# Shaping a minibinder against dTDP-4-dehydrorhamnose 3,5-epimerase

The target, bacterial dTDP-4-dehydrorhamnose 3,5-epimerase: MMKIVATAIPGCYQIITDIRRDDRGSFVKVFHEDIFREHGLATDFREEYYSTSQRNVIRGLHFQTPPHDHAKLVYCTHGAVMDVALDLRKGSPMYGQHITLELSAENGHMLYLPAGLAHGFCSLSDQSLMVYKVTTTYAPNNDGGVLWNSAGIAWPVQDPVMSPRDGTFPALAAFDSPFVYAANAGAGA

The starting minibinder, 63 residues long: GLSKEEKQKLRTAKKMLKIIEKYIPKMIELAKEADGKPEKIEQIERYSNQIDLDLPVIKRILR

The target site combines strand residues, including V5, A6, Q14, M82 and Q97 to E102, with loops around T7–A8 and A154–Q158. The binder's helix 2 lies across the strands, while helix 1 meets the A154–Q158 loop.

All structures here are modeled, and every effect on binding is predicted rather than measured. Each design makes one swap in the baseline, the best sequence so far.

## Helix 2 and the target's strands

The first design, N49Q on helix 2, makes computed binding go down. The binder's N49 rests against target V5 and hydrogen-bonds to the backbone of target A6. Glutamine keeps the V5 contact but loses the bond, probably because its extra methylene carries the amide out of position. The starting sequence remains the baseline.

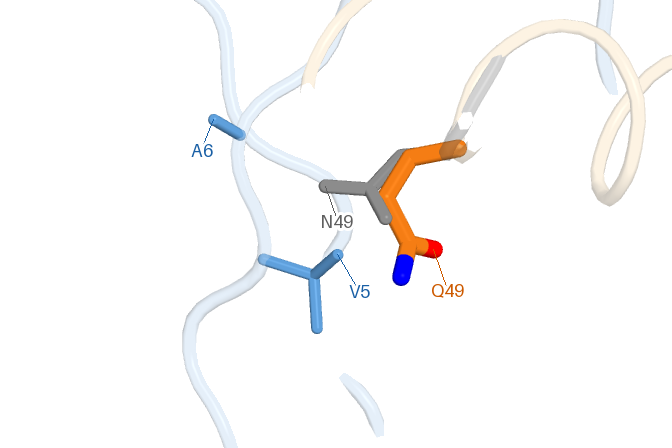
N49Q, with the old side chain in gray, the new one in orange, and target V5 and A6 in blue. Only one of the repeated predictions is pictured each time, with dashes for its possible hydrogen bonds; the text follows the consensus of the predictions, so the two can differ.

With N49F, predicted affinity falls sharply, and the swap is dropped. A phenyl ring is bulky and cannot replace asparagine's hydrogen bond to target A6. Either feature could be responsible, but the modeling yields no reliable bound arrangement in which to check.

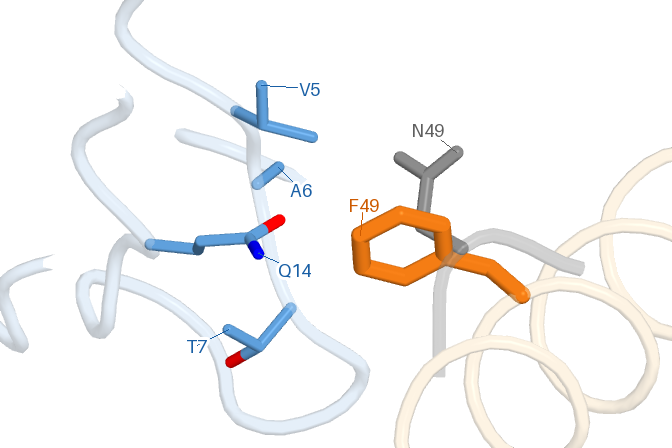
N49F beside target V5, A6, T7 and Q14.

One residue along, Q50M lowers computed binding. The binder's Q50 hydrogen-bonds to the target backbone at A8 and T100 and lies against A8 and I99. Methionine has similar length but no amide, and retains only the packing with A8. Nearby, binder R46 shifts from target A6 and T7 to A8, and binder Y47 loses A8. Glutamine seems to bridge separate stretches of target backbone, and it stays.

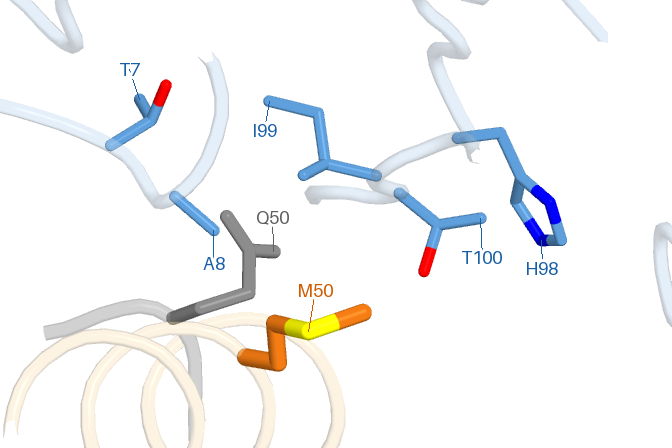
Q50M among target T7, A8, H98, I99 and T100.

## Around the central strand contacts

Predicted affinity falls with I19M on helix 1. Isoleucine only grazes target H98 and G152, whereas methionine settles against H98. Meanwhile binder Y47 loses its contact with target A8, so the closer fit in one place may disturb the fit elsewhere. The baseline keeps I19.

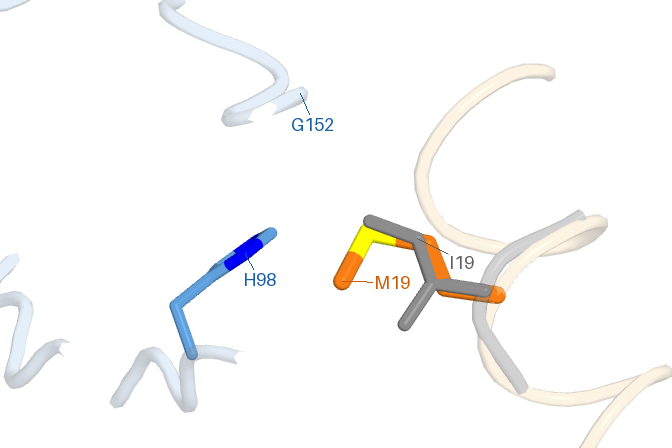
I19M near target H98 and G152.

Back on helix 2, N49T sends computed binding down and is set aside. Threonine still touches target V5, but its hydroxyl does not take over the bond to the A6 backbone. Binder Q50 also loses its bond to target A8. Being small and polar is apparently insufficient here, since the polar group must also reach its partner.

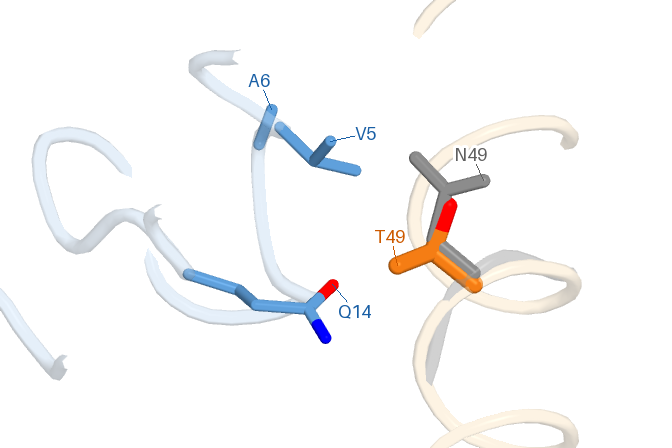
N49T with target V5, A6 and Q14.

The next design carries P56A, and predicted affinity rises. Both proline and alanine only brush target E102, and binder Q8 even loses its packing against target Q158, so the contacts do not explain the gain. The cause may lie within helix 2: proline lacks the backbone NH needed for helical hydrogen bonding, while alanine strongly favors a helix. P56A enters the baseline.

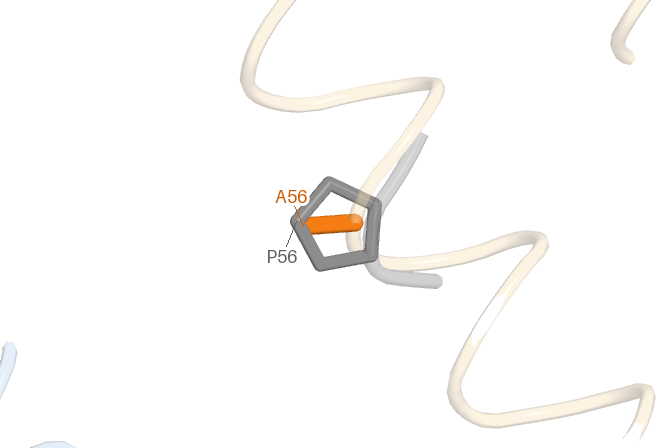
P56A on the binder, with no target residue close enough to be drawn.

On this new baseline, N49W makes computed binding drop steeply. Tryptophan lies against target V5 and Q14 and hydrogen-bonds to Q14, but gives up the bond to the A6 backbone. Binder Q50 also loses its bond to target A8, and binder L53 loses contact with Q14. The large ring appears to win its contacts at its neighbors' expense, and N49 is retained.

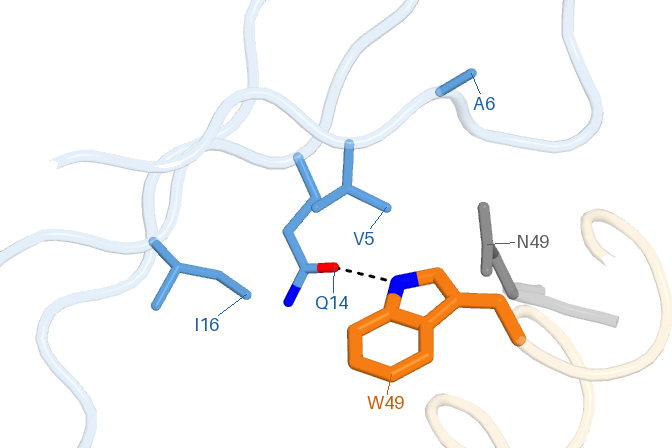
N49W beside target V5, A6, Q14 and I16.

## Along helix 1

K26R leaves predicted affinity about the same. Lysine and arginine are both long and positively charged, and each hydrogen-bonds to target Q97. Binder Y47 picks up a contact with target M94 without evident benefit, and the swap is not carried forward.

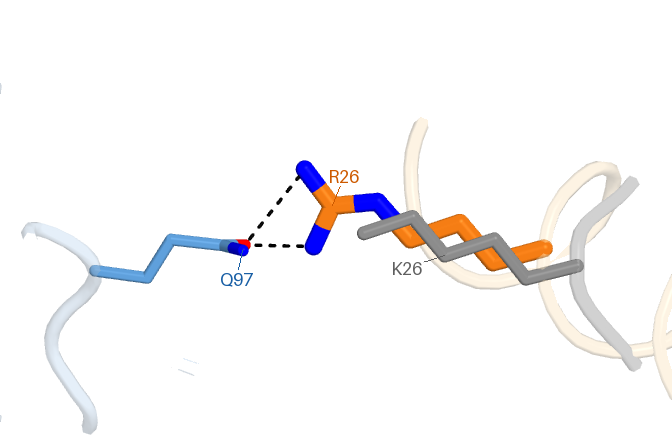
K26R next to target Q97.

Computed binding holds steady with T12W. In the baseline, threonine touches target P156. Tryptophan spreads over A154, W155 and P156 and hydrogen-bonds to the A154 backbone. Binder M16 replaces binder K15 against target A154, and binder I61 reaches target L124. This loop seems to have room for a large ring, but the added contacts bring no clear advantage, so T12 stays.

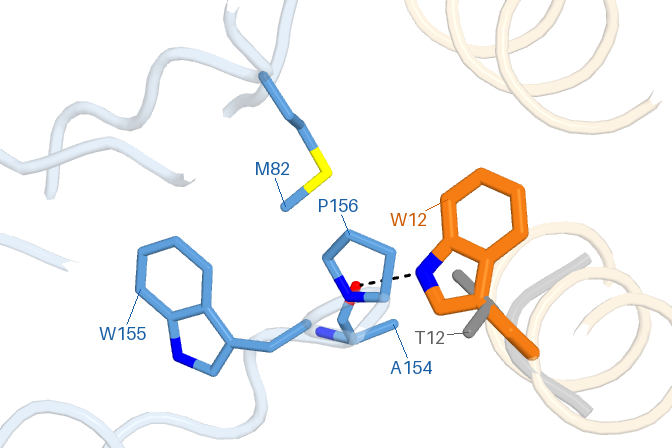
T12W with target M82, A154, W155 and P156.

## The patch around target L101

With V57E on helix 2, predicted affinity falls a long way. Valine sits against target M82, L101 and E102, whereas the glutamate design has no dependable modeled placement. A likely reason is that a carboxylate is costly to bury against methionine and leucine, and would also be repelled by E102. The baseline is unchanged.

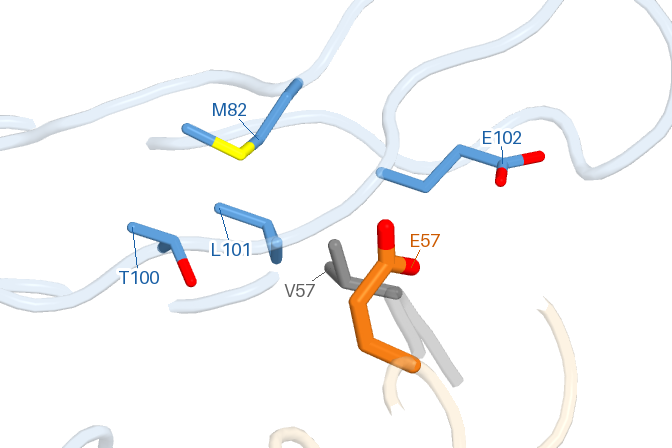
V57E among target M82, T100, L101 and E102.

One helical turn away, L53M makes computed binding go up. Methionine preserves leucine's contacts with target Q14 and L101 and also reaches T7. Its longer, unbranched side chain probably follows this surface more closely while remaining nonpolar. L53M joins P56A in the baseline.

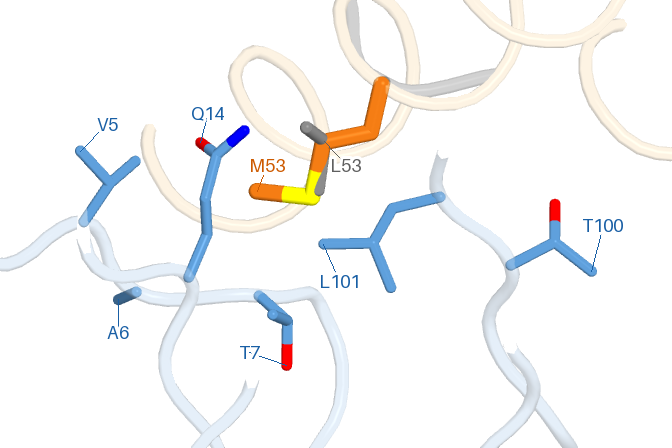
L53M with surrounding target residues, including T7, Q14 and L101.

The V57Y design lowers predicted affinity. Tyrosine keeps valine's contact with target M82 but loses L101 and E102. The hydrogen bond from binder D54 to target T100 disappears, as does the salt bridge from binder R63 to target E106. New contacts from binder R46 to target A8 and binder Y47 to target M94 do not compensate. Together with V57E, this suggests a space suited to a compact, nonpolar side chain, and valine remains.

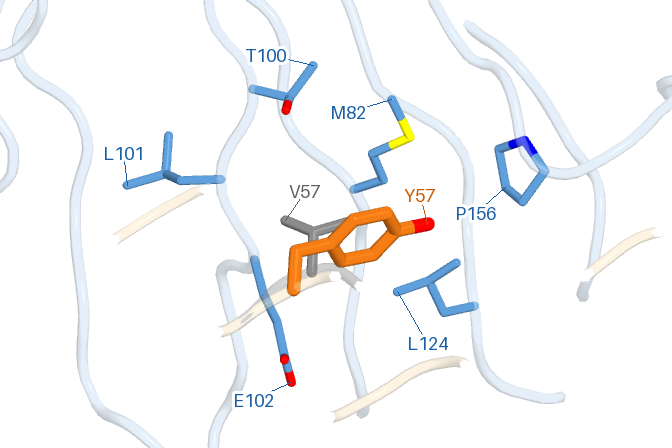
V57Y with nearby target residues, including M82, T100, L101 and E102.

## The rim of the interface

Y47F on helix 2 leaves computed binding essentially level. Without its hydroxyl, the ring still lies on target A8 and now also meets M94. Binder R46 gains contact with target A8, and binder R60 with target A80. The hydroxyl appears dispensable, but removing it offers no clear gain, so the baseline keeps tyrosine.

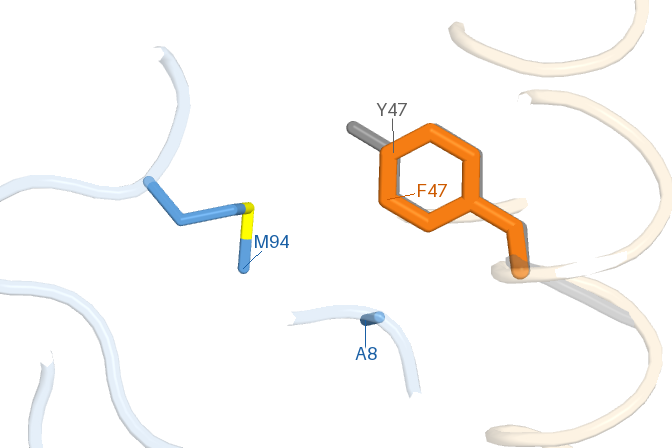
Y47F beside target A8 and M94.

K26R, now made in the baseline containing M53, produces no appreciable change in predicted affinity. This time arginine loses lysine's hydrogen bond to target Q97 and finds no lasting partner. Since the outcome is similar with or without that bond, it probably contributes little. K26 stays.

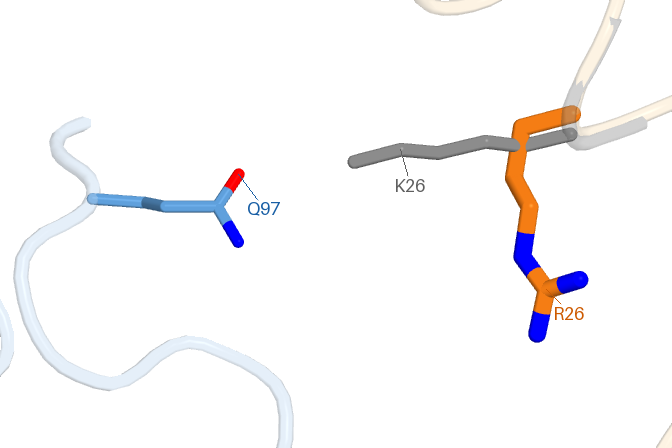
K26R shown with target Q97.

With Q8T on helix 1, computed binding stays about where it was. Glutamine rests against target P156 and Q158, while the shorter threonine only skims P156, V157 and Q158. Close packing at this end of the loop seems to matter little, and the swap is not adopted.

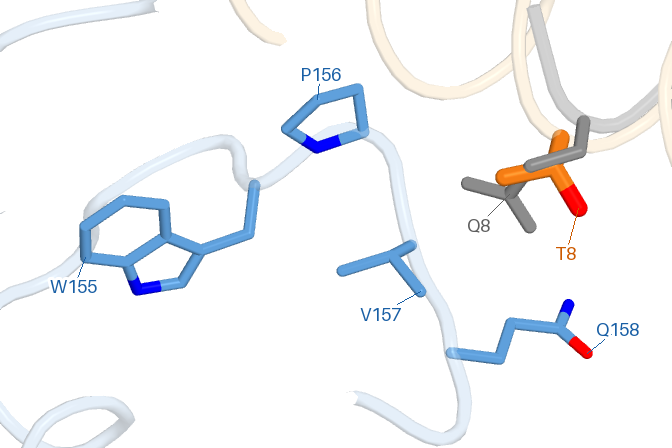
Q8T near target W155, P156, V157 and Q158.

## The whole interface

The best design combines P56A and L53M. Its predicted affinity is far above that of the starting binder, and its interface is modeled with confidence.

Its sequence: GLSKEEKQKLRTAKKMLKIIEKYIPKMIELAKEADGKPEKIEQIERYSNQIDMDLAVIKRILR

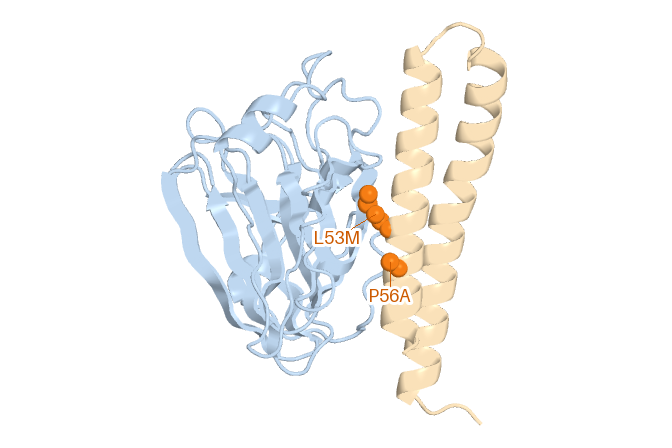
The final complex, with the target in pale blue, the binder in pale orange, and the side chains changed by L53M and P56A as orange spheres.

The predictions favor a binder that holds this target mainly through helix 2. Binder N49 and Q50 supply amides that reach the target backbone at A6, A8 and T100. Beside them, position 53 does better with flexible, nonpolar methionine against target T7, Q14 and L101, and position 57 suits compact valine against target M82, L101 and E102. Alanine is preferred to proline at 56, probably because it supports the helix. Binder D54 hydrogen-bonds to target T100, and binder R60 and R63 form salt bridges with the target's acidic E102–E106 patch, although no swap tests these residues directly.

The rim is more tolerant, with the swaps at binder positions 8, 12, 26 and 47 leaving computed binding about the same. What the predictions advise against is replacing the amide side chains at 49 and 50, especially with an aromatic ring at 49, putting negative charge or bulk at 57, and lengthening I19 to methionine. Extra contacts alone do not ensure higher predicted affinity, particularly when they come at the cost of a hydrogen bond to the target's backbone.